Scientist: The target is an MmcQ/YjbR family DNA-binding protein, with this sequence: MTNQRESILRYAAENFGTTPEYLWKSTPDAAVLRHRENDKWYGLLTNIPAEKLGLPSGRTVHILNVKCSPLETGSLLQKAGIFPAYHMNKTHWVTVLLDGTMPEPELFWLLEESYSLSNGNQFS

The starting design is a helical minibinder of 73 residues: MTKKERLAEFKKRWDDIVADLDKVIASLAAMRSLLPPDSPAAKKLLKMEKESSSIIDDVDEAYAEELFENEGN

The predicted pose of the binder on its target:
């Protein structure tokens, strides 16, 4: 069993100093990842029914929402395991399936890109 | 207005706000592309682009907070 959610949480803690935040009682699995310096969200981990991504129903899947450049969203959506954002703006975010389809190095690159884009308070 | 109808209108207004801000950002970038990159005007335009992008972040987060709050109902 691939536990990519736990890999993301560990990576965020070790590389960005992130402690996940659980903001909703109704969706207790939804973990928000905030940029350390400005508290902007750069990731959101949750579990959703597979059919919400257009996949065959009958199971719950782990997902990661990450921020992306609107200029890159179209090309990212061509990659296996990337979907239009769930419960985020679809121009600025994508949903990444955490079932092993995308290798961990690519997950980490996407997470780092999102973290970097969230650094907008810092000039340069 | 029902709660469902309010949420639907909220989503529409949110999407419109983000689209408008993206258009502003594109216009600022187009203006900046006409200037030397080190000029004071180019630096000011870049700052405005970043400020507008930060507003989009705040809007997206408020949108998500509302949607996730209603998902468990």
């Amino acid at each position: 069993m691939t536990n990519q959610r736990e890999s993301i949480l560990r990576y965020a803690a070790e590389n960005f100093g992130t402690t996940p935040e659980y903001l909703w009682k109704s969706t207790p699995d939804a973990a928000v990842l905030r940029h350390r310096e400005n508290d902007k969200w750069y990731g959101l981990l949750t579990n959703i029914p597979a059919e919400k991504l257009g996949l065959p129903s009958g199971r719950t899947v782990h997902i990661l929402n990450v921020k992306c450049s609107p200029l890159e969203t179209g090309s990212l959506l061509q990659k296996a395991g990337i979907f239009p954002a769930y419960h985020m703006n679809k121009t600025h975010w994508v949903t990444v399936l955490l079932d092993g389809t995308m290798p961990e190095p690519e997950l980490f690159w996407l997470l780092e890109e999102s973290y970097s884009l969230s650094n907008g308070n810092q000039f340069s | 207005m029902t709660k469902k109808e309010r949420l639907a209108e909220f989503k529409k207004r949110w999407d419109d706000i983000v689209a408008d801000l993206d258009k502003v950002i594109a216009s600022l970038a187009a203006m900046r592309s006409l200037l030397p990159p080190d000029s004071p005007a180019a630096k000011k335009l870049l700052k405005m682009e970043k400020e507008s992008s930060s507003i989009i972040d705040d809007v997206d987060e408020a949108y998500a907070e509302e949607l996730f709050e209603n998902e468990g109902n």

Where does it sit?

Colleague: Mainly through its second helix, it lies across target strands and loops that present aromatic residues, including W24, W41, Y86 and W93, and the lysines K40 and K67. Every structure and binding effect here is a computed estimate, presumably reasonable but unmeasured.

Scientist: Binder D60, in the second helix, touches target N89 and hydrogen-bonds to W93. Does D60→I strengthen the predicted hold?

Colleague: Yes, it does, and this variant becomes the incumbent, the design that later substitutions build on. Isoleucine nestles among target M88, N89, H92 and W93. This patch probably suits a hydrocarbon better than a charge that must shed water.

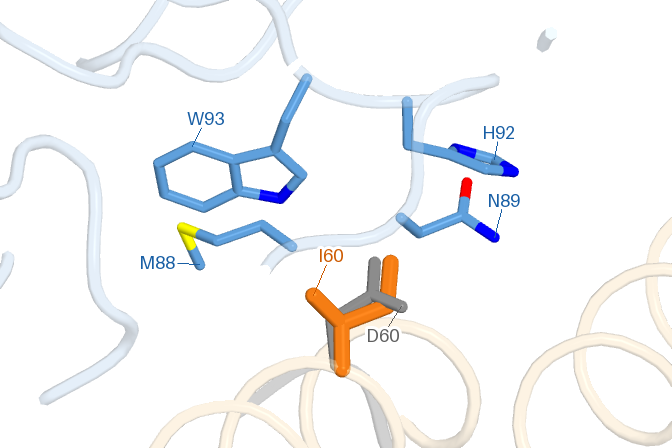
D60→I beside target M88, N89, H92 and W93, with the old side chain gray, the new one orange and target residues blue. Here and below, any dashes link polar atoms that lie close in one sampled model; the description keeps to bonds found in a majority of the models.

Scientist: Binder L46, earlier in that helix, rests against target F123. What does L46→T do to predicted binding?

Colleague: Nothing notable, so leucine stays. Both threonine and binder K50 are out of steady contact with target F123, while binder V18 meets target N89. The leucine contact seems dispensable.

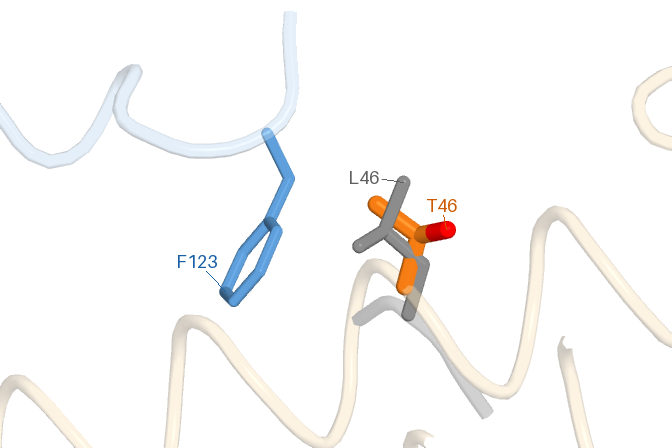
L46→T beside target F123.

Scientist: Binder R32, in the first helix, has no lasting partner. F68, late in the second, touches target W24, L44, T46, Y86 and H87. Which way does binding move with R32→Y + F68→S?

Colleague: Sharply downward in the prediction, and the binder cannot be placed reliably. Losing the well-surrounded ring is a plausible cause, though the pair leaves the blame unresolved.

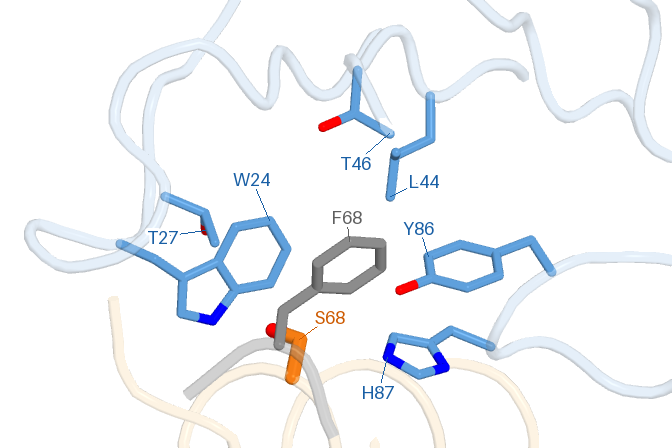
F68→S, overlaid on the incumbent's pose, with target W24, T27, L44, T46, Y86 and H87.

Scientist: Is F68→E alone, replacing that same ring, an improvement?

Colleague: No, a large predicted regression, again with no dependable placement. A carboxylate is probably a poor match for the aromatic and aliphatic surfaces that surround phenylalanine. F68 stays.

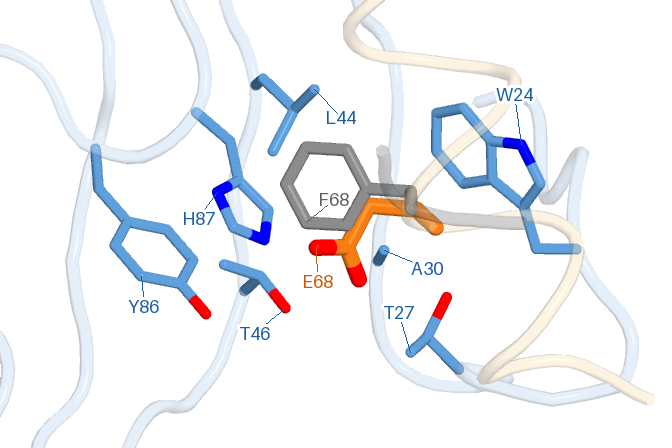
F68→E, overlaid on the incumbent's pose, with target W24, T27, A30, L44, T46, Y86 and H87.

Scientist: Binder V18, in the first helix, grazes target N89 and H92. Might V18→Q + F68→Y, which also alters that ring, bind more poorly?

Colleague: Yes, much poorer binding is expected. The binder shifts, losing hydrogen bonds to target K40 and H92 and gaining contacts with N89. Glutamine brushes target M88. Tyrosine keeps target W24 and H87, bonding to the latter's backbone, but leaves L44, T46 and Y86. Either added polar group could be responsible.

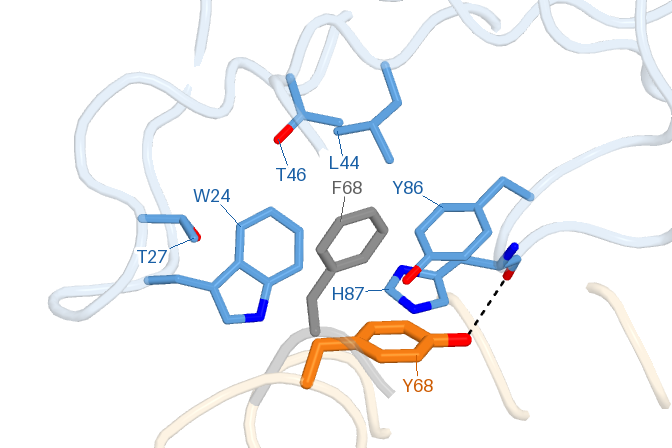
F68→Y with target W24, T27, L44, T46, Y86 and H87.

Scientist: Binder E61, in the second helix, lies against target W41 and hydrogen-bonds to its backbone. Would E61→L strengthen the grip?

Colleague: No, the modelled grip weakens greatly. Leucine still touches target W41 but cannot make that bond, and binder F68 loses target T46. The backbone bond appears to supply something greasy contact cannot.

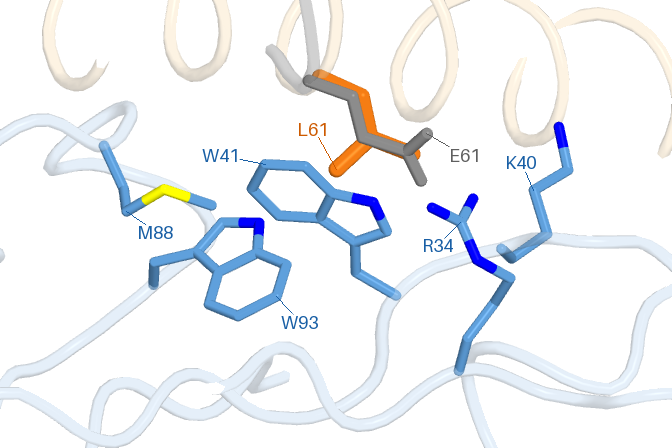
E61→L with target R34, K40, W41, M88 and W93.

Scientist: Binder E49, in the second helix, has no regular partner. E71, in the tail loop, touches target T27 and hydrogen-bonds to Y86 and H87. Does E49→M + E71→D strengthen the hold?

Colleague: Yes, predicted binding strengthens, and both join the incumbent. Methionine and binder I25 reach target F123, and binder S53 bonds to target Q122. Aspartate keeps the tail's hydrogen bonds and rests on target H87 instead of T27. Nonpolar cover for F123 may help, but neither substitution is tested alone.

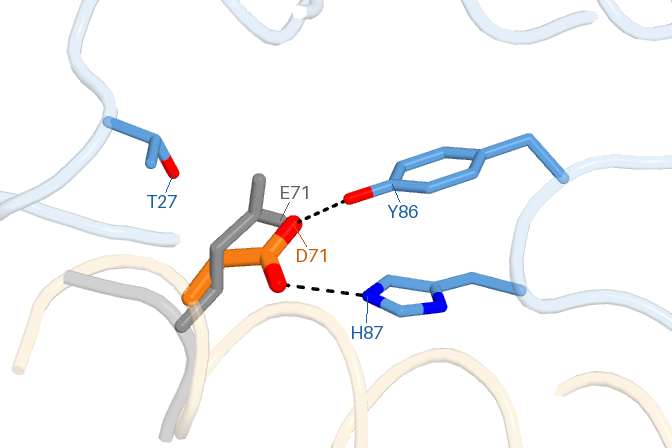
E71→D with target T27, Y86 and H87.

Scientist: Binder W14, in the first helix, makes no sustained target contact. What does W14→G do?

Colleague: It strengthens computed binding and is carried forward. Glycine has no target partner either. Binder Y63 gains a hydrogen bond to target N89's backbone, while binder V18 and E65 lose target N89 and W41, respectively. The effect may be indirect, and these contacts don't clearly explain it.

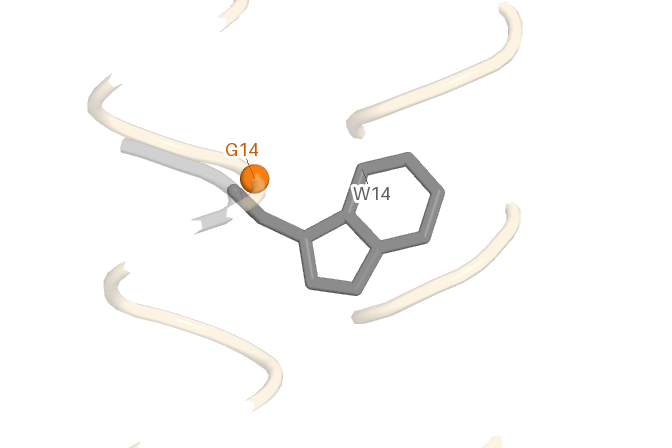
W14→G, with no target residue near enough to draw.

Scientist: Binder K50, in the second helix, leans on target F123. In which direction does K50→L move binding?

Colleague: Neither, by the prediction, so lysine stays. Leucine touches target F123 and also G120. Lysine's hydrocarbon stem may already do the useful work.

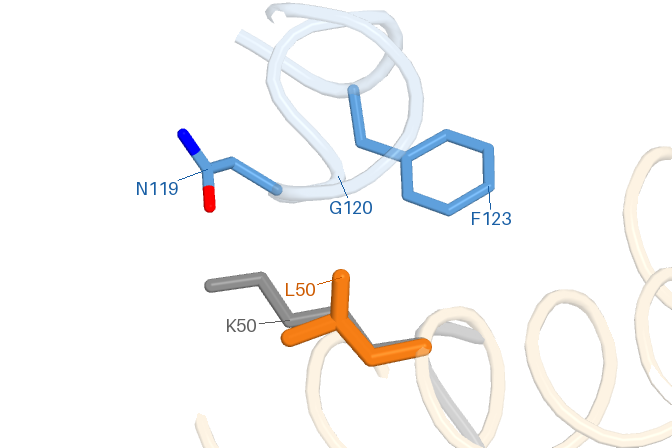
K50→L with target N119, G120 and F123.

Scientist: Binder G72, in the tail, just brushes target S26. Is G72→H an improvement?

Colleague: No, predicted binding is neither better nor worse, and glycine remains. Histidine only skims the same residue, suggesting that this position is peripheral.

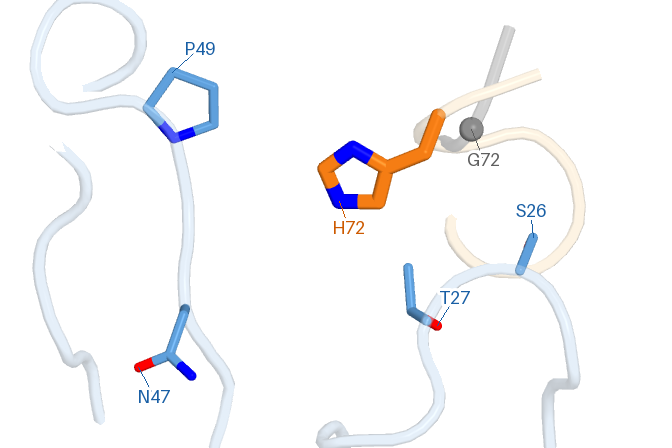
G72→H with target S26, T27, N47 and P49.

Scientist: Back to binder V18 and its light contact with target N89 and H92. Might V18→Q alone bind more poorly?

Colleague: Yes, far poorer binding is expected, with no trustworthy pose. So this substitution can do harm without F68→Y. Valine's sparse target contacts don't explain that; perhaps a small nonpolar residue helps the binder's helices fit together.

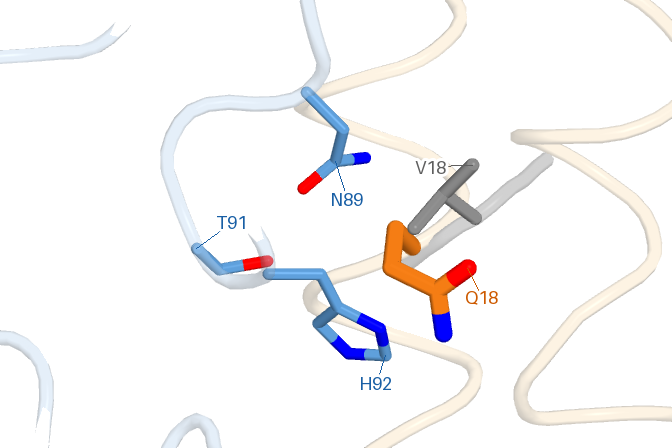
V18→Q with target N89, T91 and H92.

Scientist: Binder S54, midway along the second helix, hydrogen-bonds to target K40, and binder F68 now touches target W24, L44, Y86 and H87. Would S54→Y + F68→S strengthen the grip?

Colleague: No, it weakens the predicted grip. Tyrosine lies against target K40 and N119, bonding to the N119 backbone, and binder E65 regains target W41. The new serine keeps only target W24. The missing ring probably outweighs the gains, although the effects aren't separated.

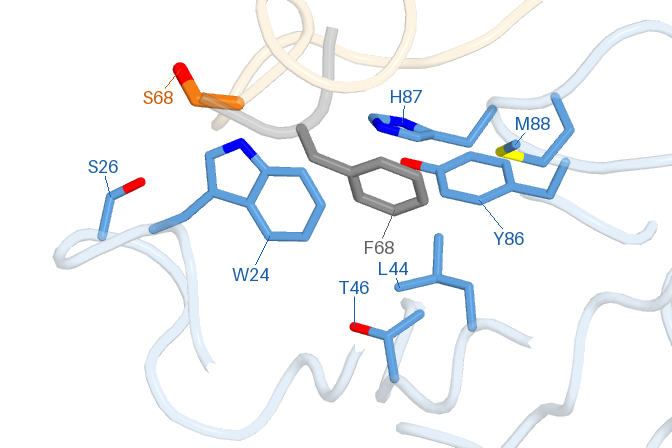
F68→S with target W24, S26, L44, T46, Y86, H87 and M88.

Scientist: Binder D58, a helical turn beyond S54, forms a salt bridge with target K40. Does D58→S strengthen the hold?

Colleague: No, modelled binding stays roughly where it was, and D58 is kept. The bridge and binder S54's bonds to K40 disappear, but binder D57 pairs with that lysine instead, which may compensate.

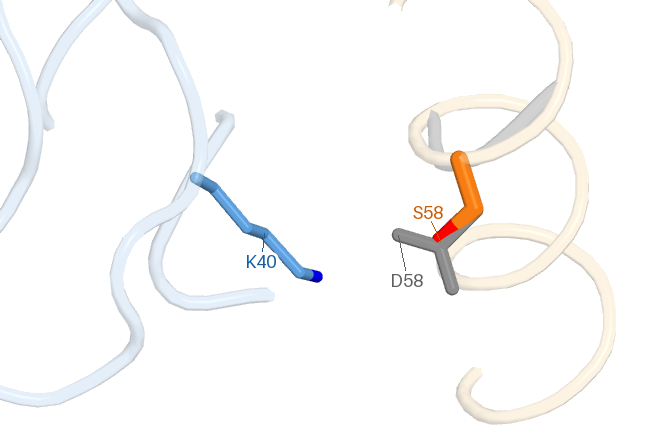
D58→S beside target K40.

Scientist: Binder M49 sits against target F123. What does M49→I do?

Colleague: Predicted binding holds steady, so methionine stays. Isoleucine meets the same ring, though binder K50 loses it. Either nonpolar side chain seems adequate.

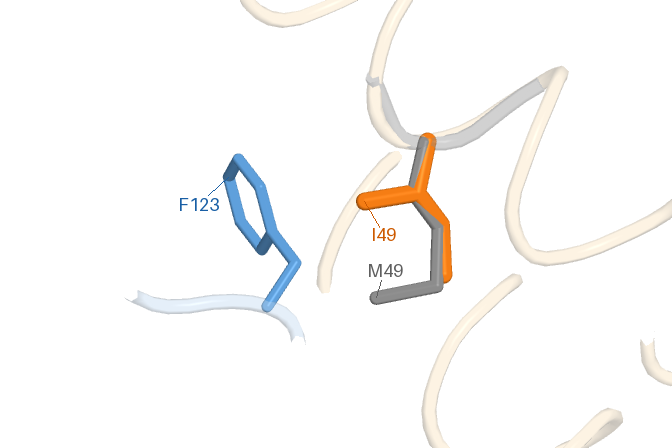
M49→I beside target F123.

Scientist: In the second helix, binder S53 bonds to target Q122 and touches F123, while binder L67 rests on target H87. Which way does S53→K + L67→M move binding?

Colleague: No clear change is predicted, and neither is adopted. Methionine keeps target H87, and binder R32 bonds to target S124's backbone. Lysine reaches target H92, Q122 and F123, but also approaches target K67, so repulsion may offset the added contact.

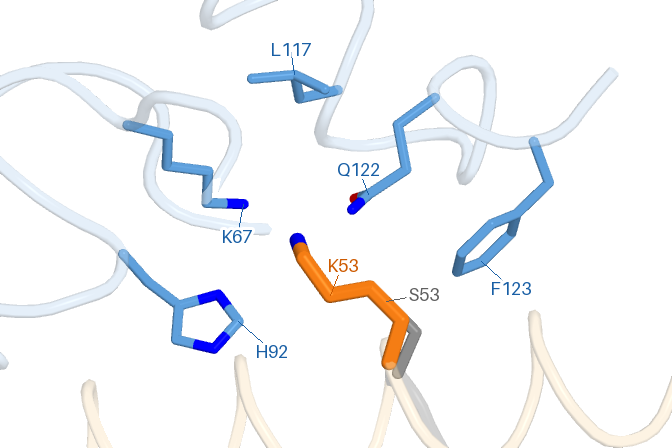
S53→K with target K67, H92, L117, Q122 and F123.

Scientist: Is S53→V, replacing that same hydrogen-bonding serine, an improvement?

Colleague: No, computed binding is about equal, and serine stays. Valine touches target F123 without bonding to Q122, so that bond seems optional.

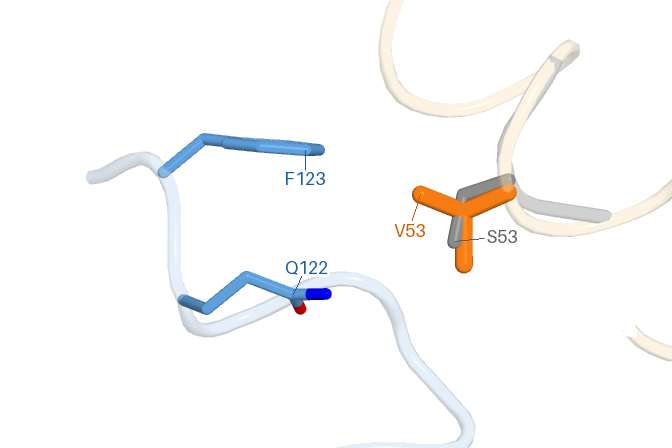
S53→V with target Q122 and F123.

Scientist: Binder D22, in the first helix, presses against target H92 and hydrogen-bonds to it. Might D22→S bind more poorly?

Colleague: Yes, much poorer binding is expected. Serine keeps a hydrogen bond but loses the close packing, and binder Y63 loses its hold on target N89. Aspartate's size or charge probably matters beyond the bond itself.

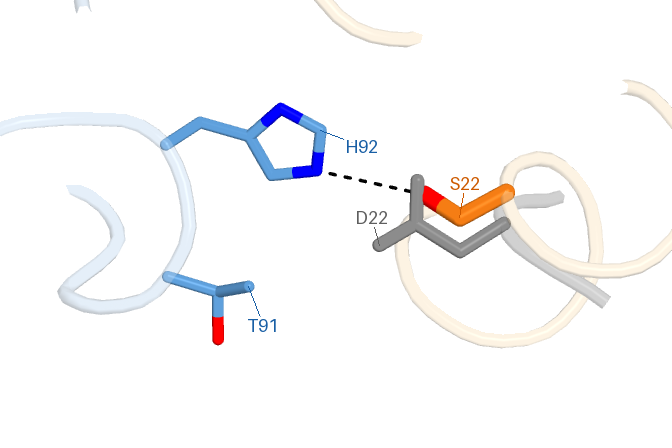
D22→S with target T91 and H92.

Scientist: Would L67→D, where the binder's leucine meets target H87, strengthen the grip?

Colleague: No, the predicted grip weakens. Aspartate bonds to target H87, but binder D71 stops doing so. Binder F68 trades target Y86 for T27 and A30, and binder E65 trades a hydrogen bond to target W24 for contact with W41. Since methionine appears tolerated, the charge may be what unsettles this region.

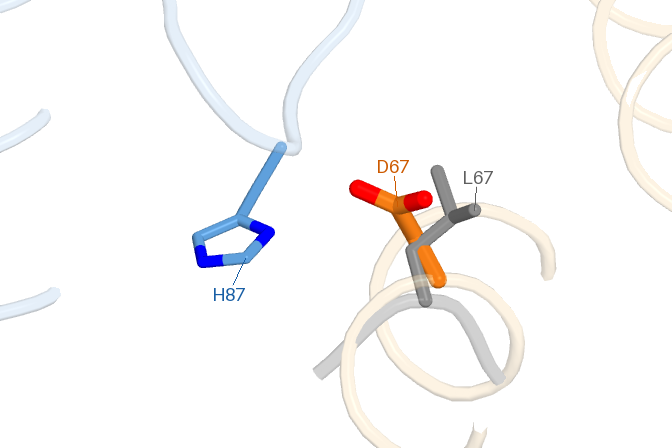
L67→D beside target H87.

Scientist: Binder D71 touches and hydrogen-bonds to target Y86 and H87. Does D71→I strengthen the hold?

Colleague: No, predicted binding is much the same, and aspartate stays. Isoleucine only grazes target H87, so those tail bonds apparently add little, perhaps because water competes for them.

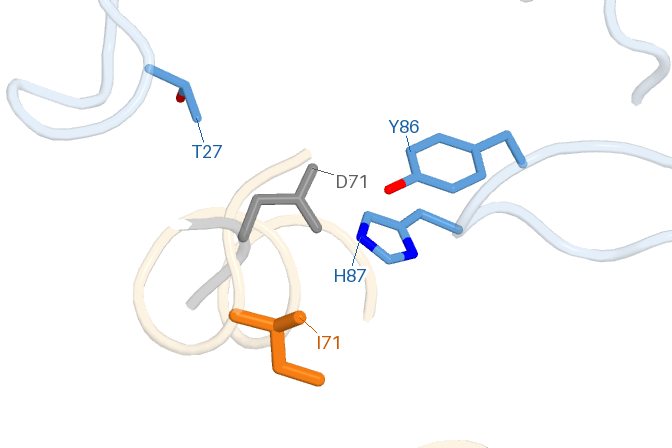
D71→I with target T27, Y86 and H87.

Scientist: Which design is best overall?

Colleague: The incumbent with W14→G + E49→M + D60→I + E71→D, predicted to bind far better than the start: MTKKERLAEFKKRGDDIVADLDKVIASLAAMRSLLPPDSPAAKKLLKMMKESSSIIDDVIEAYAEELFENDGN

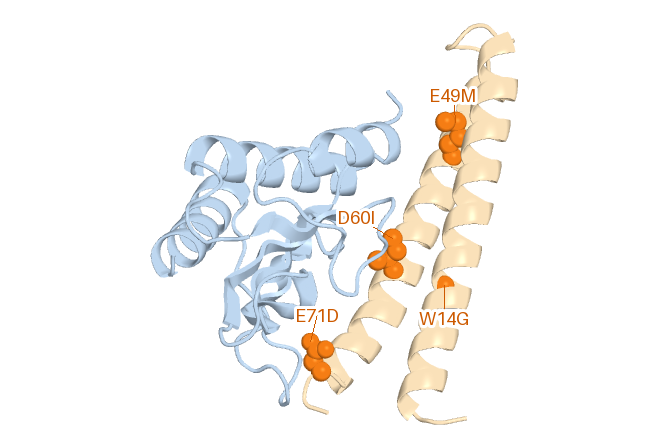
The whole final complex, with the target pale blue, the binder pale orange and side chains that differ from the start as orange spheres.

Scientist: So what does this target want from a binder?

Colleague: The predictions favor nonpolar anchors: isoleucine at binder position 60 against target M88, N89, H92 and W93, and phenylalanine at 68 among target W24, L44, Y86 and H87. They also favor particular acids, with binder E61 bonding to target W41's backbone and binder D22 against target H92.

Around these, they favor valine at binder position 18, a nonpolar residue at 67, possibly another at 49 facing target F123, and glycine over tryptophan at 14, for unclear reasons. Binder positions 46, 50, 53, 58, 71 and 72 tolerate the alternatives tried. The choices to avoid are an acid at 60, 67 or 68, glutamine at 18, serine at 22, leucine at 61 and probably any loss of the ring at 68.